The target is the ABC-three component system middle component 6 from Escherichia, possibly only one domain of it.

Target sequence: MIISDVTKPSQTLYYLGARLLECLSSNAYSYVDIIDLYNEFKSKNNNSSFTQYIYTLNWLYLLGLVDANENGDLILCF
Starting binder, 88 residues: QTAHERAGEFMFRILPKMSDSGLKKYISLILEDAKSDEVTLEFLYPLKDGNTYIPVYKIFKKNDLDAIFEEVKKALESGVPVFFHLNN

Co-folded model of the target and the binder:
Amino acid sequence: MIISDVTKPSQTLYYLGARLLECLSSNAYSYVDIIDLYNEFKSKNNNSSFTQYIYTLNWLYLLGLVDANENGDLILCF
Amino acid sequence: QTAHERAGEFMFRILPKMSDSGLKKYISLILEDAKSDEVTLEFLYPLKDGNTYIPVYKIFKKNDLDAIFEEVKKALESGVPVFFHLNN
Repeated sequence: MIISDVTKPSQTLYYLGARLLECLSSNAYSYVDIIDLYNEFKSKNNNSSFTQYIYTLNWLYLLGLVDANENGDLILCF
Repeated sequence: QTAHERAGEFMFRILPKMSDSGLKKYISLILEDAKSDEVTLEFLYPLKDGNTYIPVYKIFKKNDLDAIFEEVKKALESGVPVFFHLNN
């Protein structure tokens, strides 16, 4: 639900996507809160903004690697 | 369905399920990224044919979290899509 400037080349999304998947893969829980995930992601990826995180999360969704269940929980699709 | 529409549907399933405090935190984090002191919210109101939407734009000071939260919460409760336009 964010519309902003055209961003720089997609190489940043590939890198950040890989880092975000690492966070998701290391969680022991079957569902993930998006704010809690951001805090973990930010702790490992200095200088990442929240909008970059949301773009990265949406990128993983478009690739079919994450989804949301009917309760709004983030789930893994791999 | 476009990639933009699919991504909007993804977030639109998450945001309405958040607690009030969670939604406020989500909004505050977006606003921290705004370079301007104003942000524009775009609300897409459906016409009764179900396929046509009328965009309504509202401008807020980015430090007015309570006003922005109330408008976003009202829209989400009514099933009205909301988009943030950061003035970056």

Structures and outcomes alike are computed, not measured: each variant is judged from the modelled complex it forms with the target.

What does the binder lose if a charged residue in its helix 2 becomes a small neutral one, D33S? It underperforms the starting design in silico, so the starting design remains the current lead. The original D33 hydrogen-bonds to the target's T51 and to the backbone of F50 and T51. S33 still reaches the T51 side chain, but the backbone bonds are gone. Serine is shorter and uncharged, which probably leaves it less able to hold this stretch of the target.

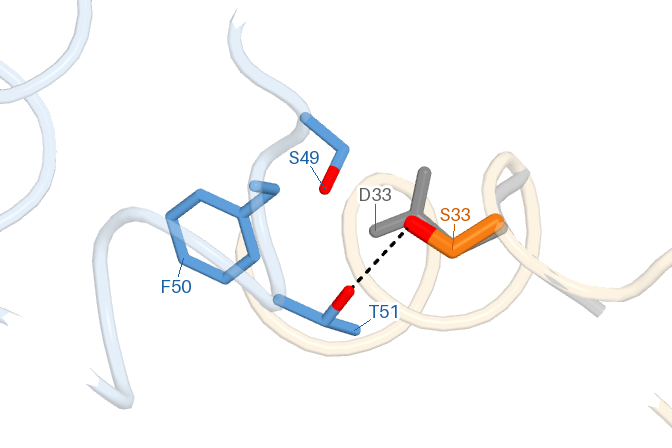
Close-up of D33S beside the target's S49, F50 and T51, with the old side chain gray, the new one orange and the target's residues blue. Each close-up shows one of several predicted models, with close polar atoms joined by dashes; the text counts only contacts that most of the models share.

Next, what if one positive charge replaces another in helix 2, K25R? Predicted binding is unchanged, and the lead stays. Lysine only grazes the target's I35, and arginine does the same. Both are long and positively charged, so the swap probably changes little. Elsewhere, the binder's A3 loses its contact with the target's L62, with no visible cost.

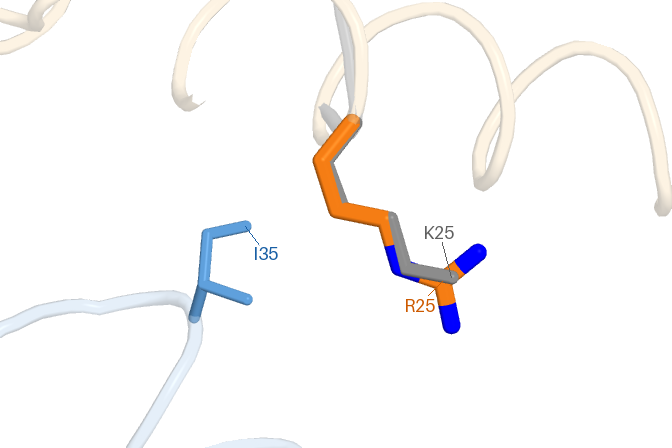
Close-up of K25R near the target's I35.

Can helix 1 trade a charged residue for a greasy one while strand 3 gains a hydroxyl, R6V + F83Y? The pair performs about as well as the lead in silico, and is not carried forward. R6 lies against the target's L62; V6 covers both L62 and Y61. Position 83 has no steady contact with the target in either version. Valine presumably suits this nonpolar spot well enough to stand in for arginine, though the pair doesn't separate the two effects.

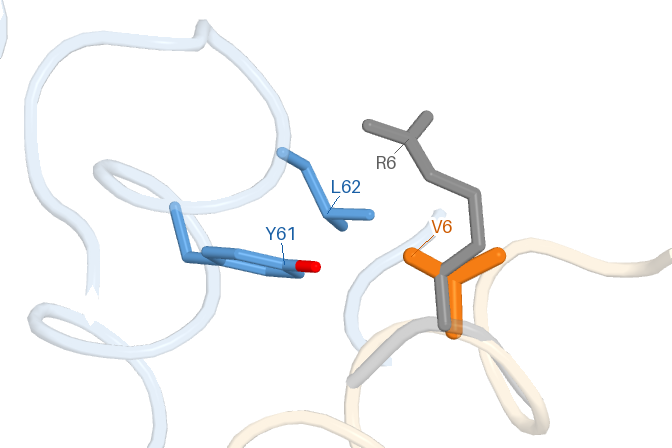
Close-up of R6V with the target's Y61 and L62.

Return to position 25: what if the side chain is removed altogether, K25G? This time predicted binding is reduced, and the lead holds. The light touch on the target's I35 disappears. Glycine also tends to loosen a helix, so the loss may owe as much to the binder's own stability as to the missing contact.

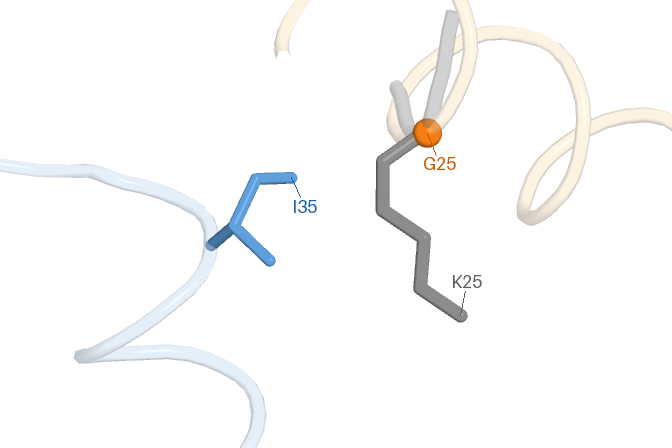
Close-up of K25G near the target's I35.

Now for two changes in helix 1, R13N + L15V. How does the binder cope? Badly: it falls far behind the lead in silico and is dropped. R13 forms a salt bridge with the target's D67 and a hydrogen bond to the backbone of A68. N13 manages only glancing contact with A68, N69 and G72. Asparagine has no charge to offer D67, a likely part of the problem. L15 has no steady contact with the target before or after, and the pair can't show what its change contributes.

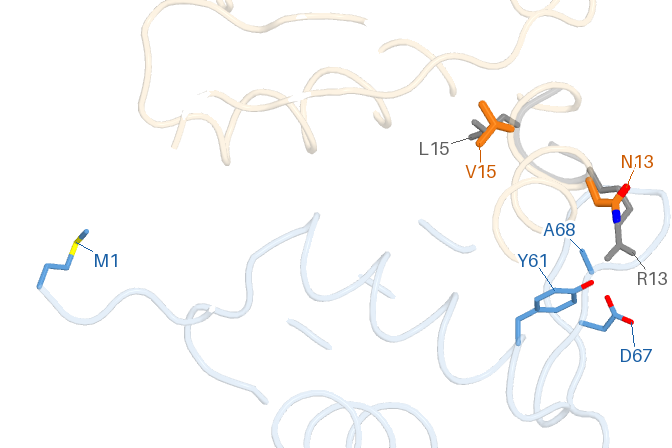
Close-up of R13N + L15V with the target's M1, Y61, D67 and A68.

Would bulkier or longer side chains fill helix 1's interface better, as in R6W + I14M? Predicted binding is sharply reduced, so the lead stays. W6 leaves the target's L62 and settles against the target's V6 instead. M14 keeps all of I14's neighbors: I34, A68 and G72. Meanwhile A3 and A7 lose their contacts with L62 and N58. Tryptophan's size may disturb this end of the helix, but the two mutations arrive together and the blame can't be assigned.

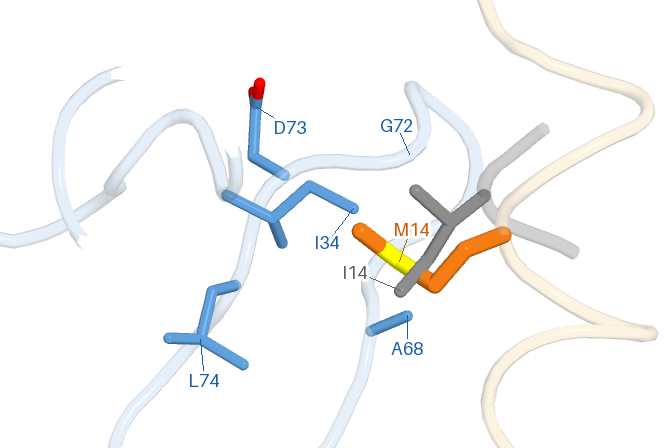
Close-up of I14M with the target's I34, A68, G72, D73 and L74.

What about an aromatic ring in the loop after helix 1, M18F? It underperforms the lead by a wide margin in silico. Methionine lies against the target's I35, whereas phenylalanine turns to its neighbor I34. One greasy contact replaces another, so the contacts alone don't explain so large a drop. Perhaps the rigid ring fits this loop less easily than flexible methionine.

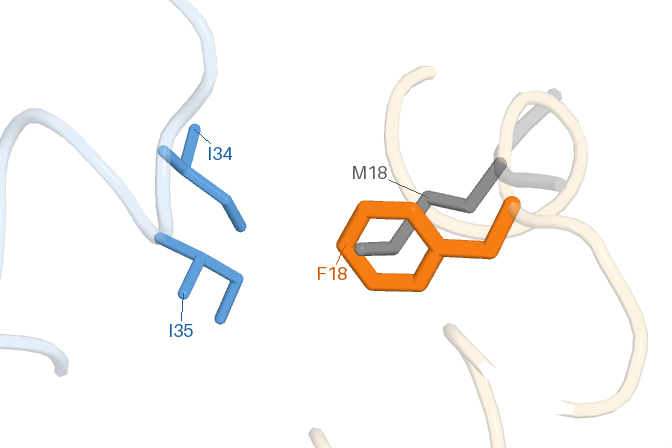
Close-up of M18F with the target's I34 and I35.

Consider a position that doesn't touch the target: strand 2, where I59E swaps a greasy residue for an acidic one. What follows? It outperforms the lead in silico and becomes the new one, so E59 is carried forward. Neither isoleucine nor glutamate has a steady contact with the target. Elsewhere M11 gains the target's N58, while Y26 loses I34. These shifts don't clearly explain the gain; a charged side chain may simply suit a water-facing position better, if that is where 59 lies.

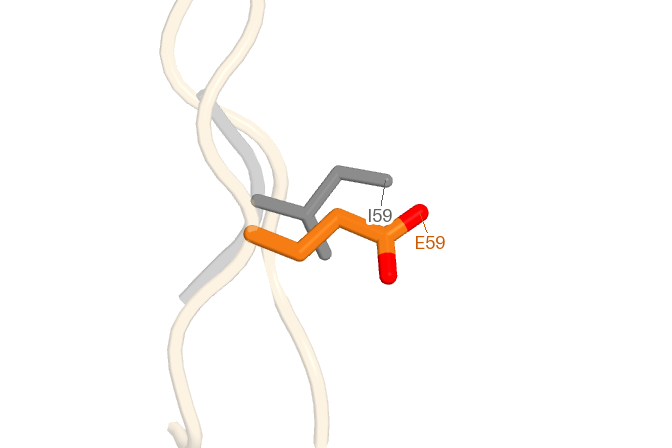
Close-up of I59E, where no target residue is close enough to be drawn.

With E59 in place, can the loop take a proline while strand 3 takes a tyrosine, M18P + F83Y? The pair fares far worse than the lead in silico and is set aside. In the lead, M18 touches the target's I34 and I35, and F83 touches M1. For the variant, the model finds no placement it trusts, so its new contacts can't be read. Proline restricts the backbone and lacks methionine's long side chain, either of which might matter here.

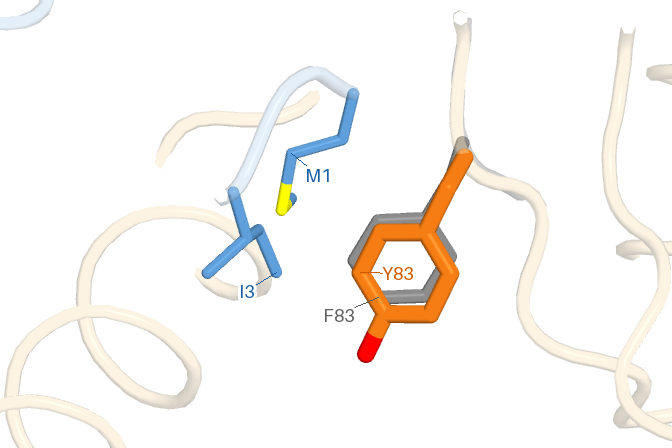
Close-up of F83Y with the target's M1 and I3.

How much does one lysine near the end of helix 1 matter? K17G tests it alone, and predicted binding drops steeply; the lead stays. K17 lies along the target's N71 and G72. Without it, the modelled complex no longer settles reliably. Glycine offers no side chain to cover these residues and may also loosen the helix end.

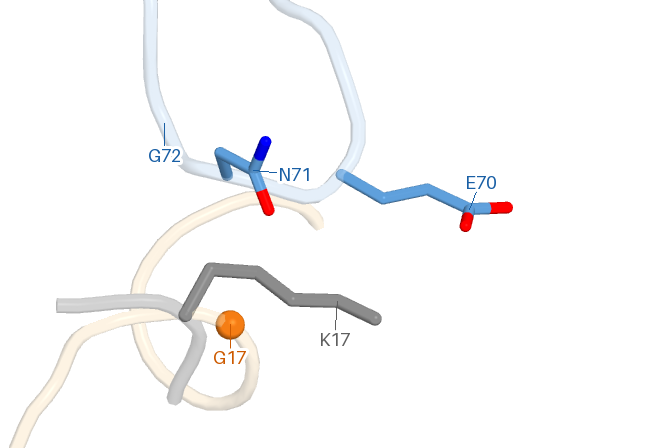
Close-up of K17G with the target's E70, N71 and G72.

Suppose both helices become greasier or more flexible at once, R13F + L29M. Does that help? No, it is far weaker than the lead by prediction. R13 bridges to the target's D67 and hydrogen-bonds to Y61 and the backbone of A68; L29 lies against Y38 and F50. The variant has no dependable pose to compare. Phenylalanine can't replace arginine's charge opposite D67, a plausible cause, but L29M comes along and its share is unknown.

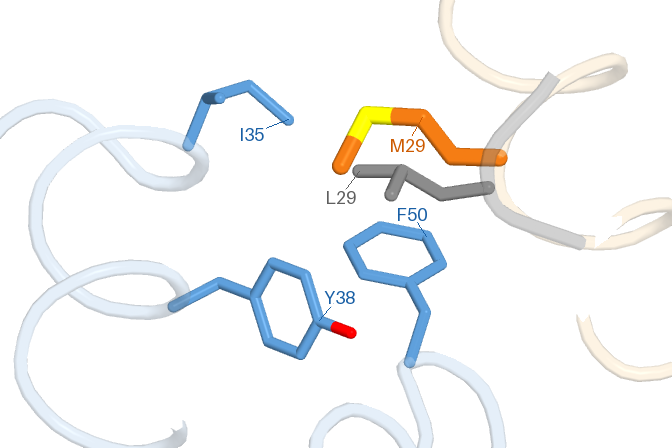
Close-up of L29M with the target's I35, Y38 and F50.

What if polarity is added to two greasy contacts, F10Y + L29Q? The result is again a large fall in predicted binding, and the lead is kept. F10 is surrounded by the target's L57, Y61, D67, A68 and L74, while L29 meets Y38 and F50. Once more the variant's placement is too uncertain to read. Putting polar groups into largely nonpolar surroundings is a likely penalty, though the pair doesn't say which one costs more.

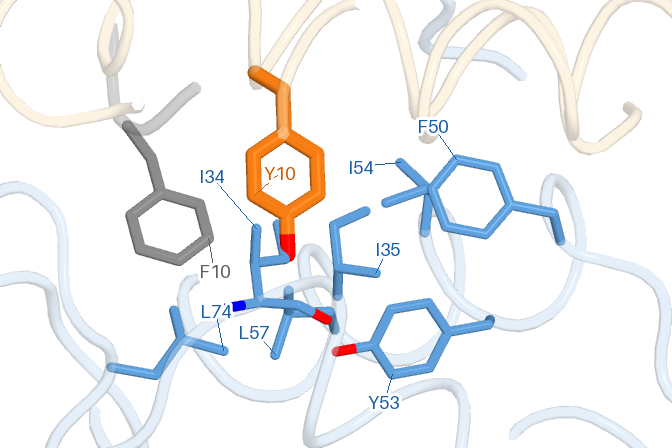
Close-up of F10Y, laid onto the earlier design's pose, with the target's I34, I35, F50, Y53, I54, L57 and L74.

Can a tiny helix 1 residue become a large aromatic one, A7Y? It underperforms the lead in silico. Yet Y7 keeps the target's N58 and adds L62, so more contact at this position doesn't mean a better design. At the same time L15 and F83 both let go of the target's M1. Tyrosine's bulk may push the helix slightly out of place.

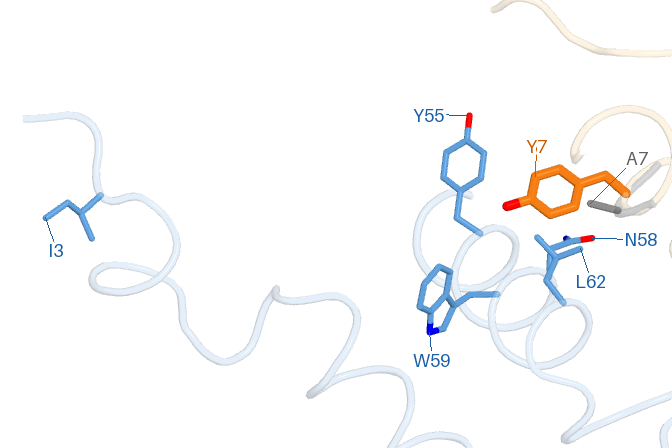
Close-up of A7Y with the target's I3, Y55, N58, W59 and L62.

What happens when helix 1 loses a charge and helix 2 loses a hydroxyl, K17N + Y26F? Predicted binding is reduced, and the lead remains. N17 keeps the target's N71 and gains a hydrogen bond to the backbone of E70, but loses G72. F26 keeps F50 and exchanges I35 for I54. Several contacts appear elsewhere, including R6 to the backbone of L62, so the contact list doesn't account for the decline. Asparagine's shorter reach and lack of charge may contribute.

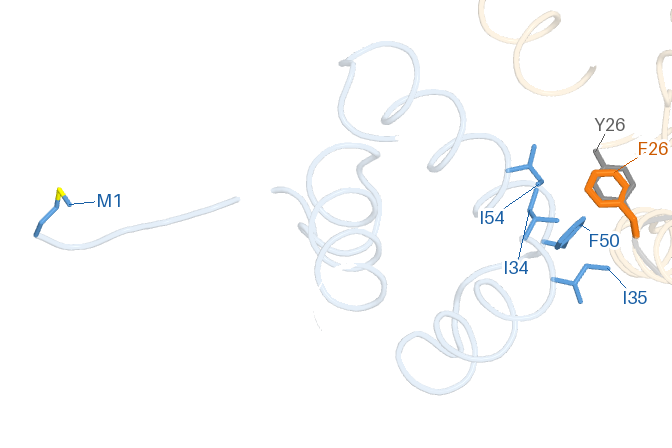
Close-up of Y26F with the target's M1, I34, I35, F50 and I54.

Could a larger greasy residue at one end of helix 1 make up for a missing lysine at the other, A3L + K17G? It does not: the pair falls far below the lead in silico. L3 still meets the target's L62, as A3 does, while G17 merely brushes N71. Y26 gains I34 and I54, to no avail. The lost lysine side chain is a reasonable suspect, since K17G alone also fares far worse.

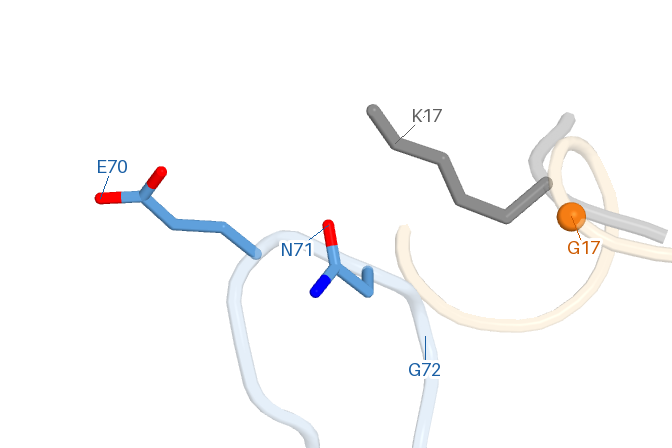
Close-up of K17G, made together with A3L, with the target's E70, N71 and G72.

And what of a branched residue at that first position, with methionine further along, A3I + I14M? Predicted binding is much reduced, and neither mutation is kept. I3 holds the target's L62, and M14 holds I34, A68 and G72, just as their predecessors do. K17 loses G72 and L15 loses M1. The direct contacts look preserved, so the size of the drop goes largely unexplained; imperfect packing of the new shapes is only a possibility.

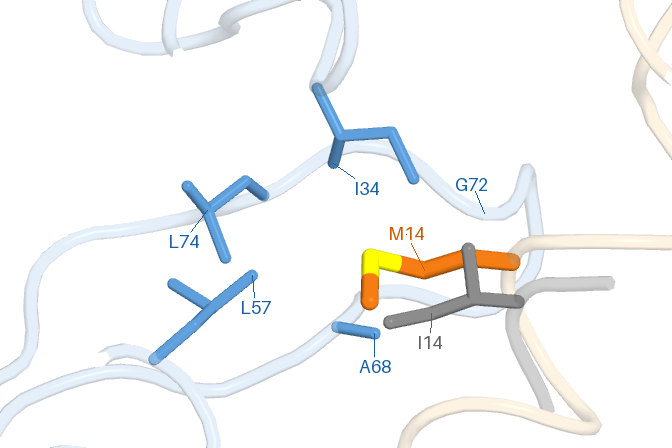
Close-up of I14M, made together with A3I, with the target's I34, L57, A68, G72 and L74.

If valine is tolerable at position 6, is no side chain at all, as in R6G + L86V? The pair does far worse than the lead in silico. G6 no longer meets the target's L62, whereas V86 grazes T51 just as L86 does. The whole binder shifts, and A7 and M11 lose N58 while I14 loses I34. Removing the side chain from a helix may well unsettle it, although L86V can't be excluded.

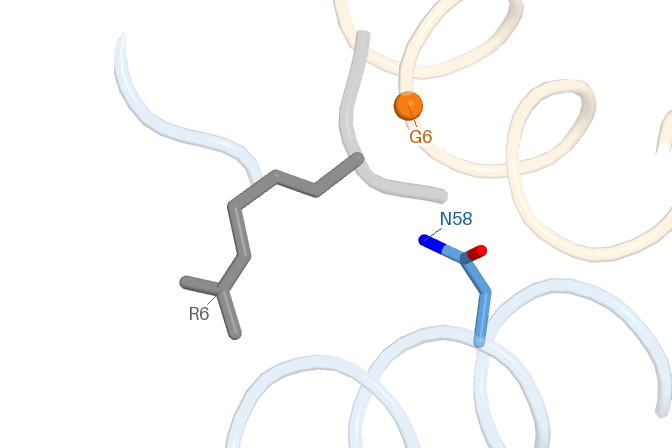
Close-up of R6G with the target's N58, the old binder laid onto the new pose.

Is a helix 1 residue that faces away from the target free to change, F12H? Predicted binding is unchanged, and the lead stays as it is. Neither phenylalanine nor histidine has a steady contact with the target. L15 and F83 lose M1 and Y26 loses I35, but these losses bring no overall penalty.

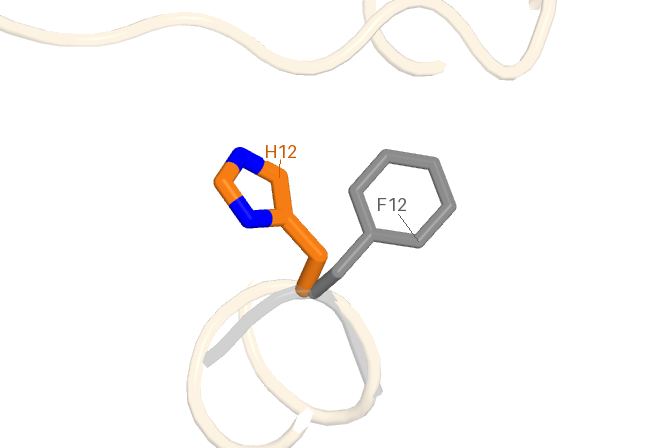
Close-up of F12H, where no target residue is close enough to be drawn.

Finally in helix 2, what can a long positive side chain do where there was none, in P16S + G22R? The pair outperforms the lead in silico and becomes the new lead, with both mutations carried forward. G22 barely meets the target's I35. R22 lies firmly against it and forms salt bridges with D33 and D36 of the target. Opposite charges attract, so R22 is the likelier source of the gain; S16, like P16, has no steady contact, but its share remains untested.

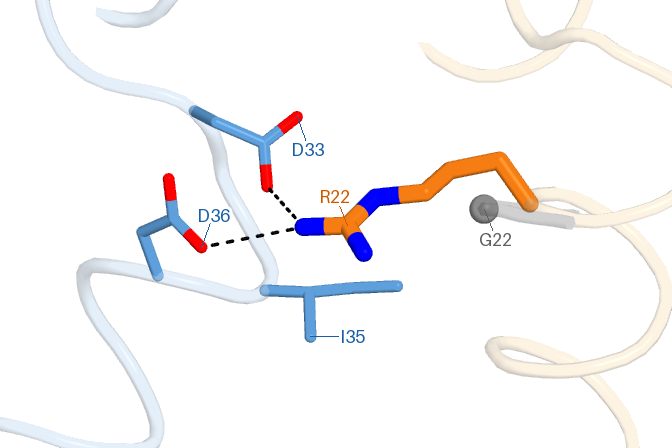
Close-up of G22R with the target's D33, I35 and D36.

The overall best design therefore carries I59E + P16S + G22R, and by prediction it is far better than the starting binder.

Final binder: QTAHERAGEFMFRILSKMSDSRLKKYISLILEDAKSDEVTLEFLYPLKDGNTYIPVYKEFKKNDLDAIFEEVKKALESGVPVFFHLNN

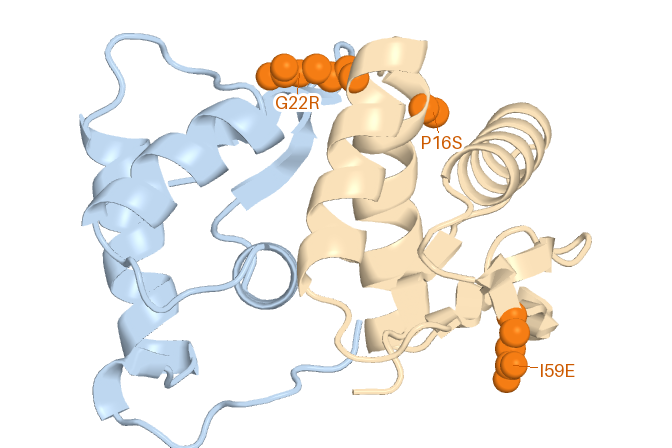
The whole final complex, with the target pale blue, the binder pale orange and the side chains that differ from the start shown as orange spheres.

So what does this target want from a binder? The predictions favor positive charge opposite its acidic residues: R13 facing D67, and R22 facing D33 and D36. Both replacements of R13 do far worse, though each comes with a second mutation. K17 should stay, since glycine there is costly even alone. D33 on the binder is worth keeping for its hydrogen bonds around F50 and T51.

Between these polar anchors, the predictions favor fitted, nonpolar side chains: F10 in its pocket, I14 by I34 and A68, and L29 by Y38 and F50. Changes at these three do badly, but always in pairs, so each one's weight is uncertain. A7 is best left small. M18 is best left alone, since phenylalanine fails there by itself.

Position 25 accepts lysine or arginine but not glycine, and position 6 appears to accept valine. Away from the target, F12H is neutral and I59E helps, a reminder that a better design need not come from a new contact. What to avoid is lost charge near the acidic residues, glycine in the contacting helices, and added bulk where the fit is already close.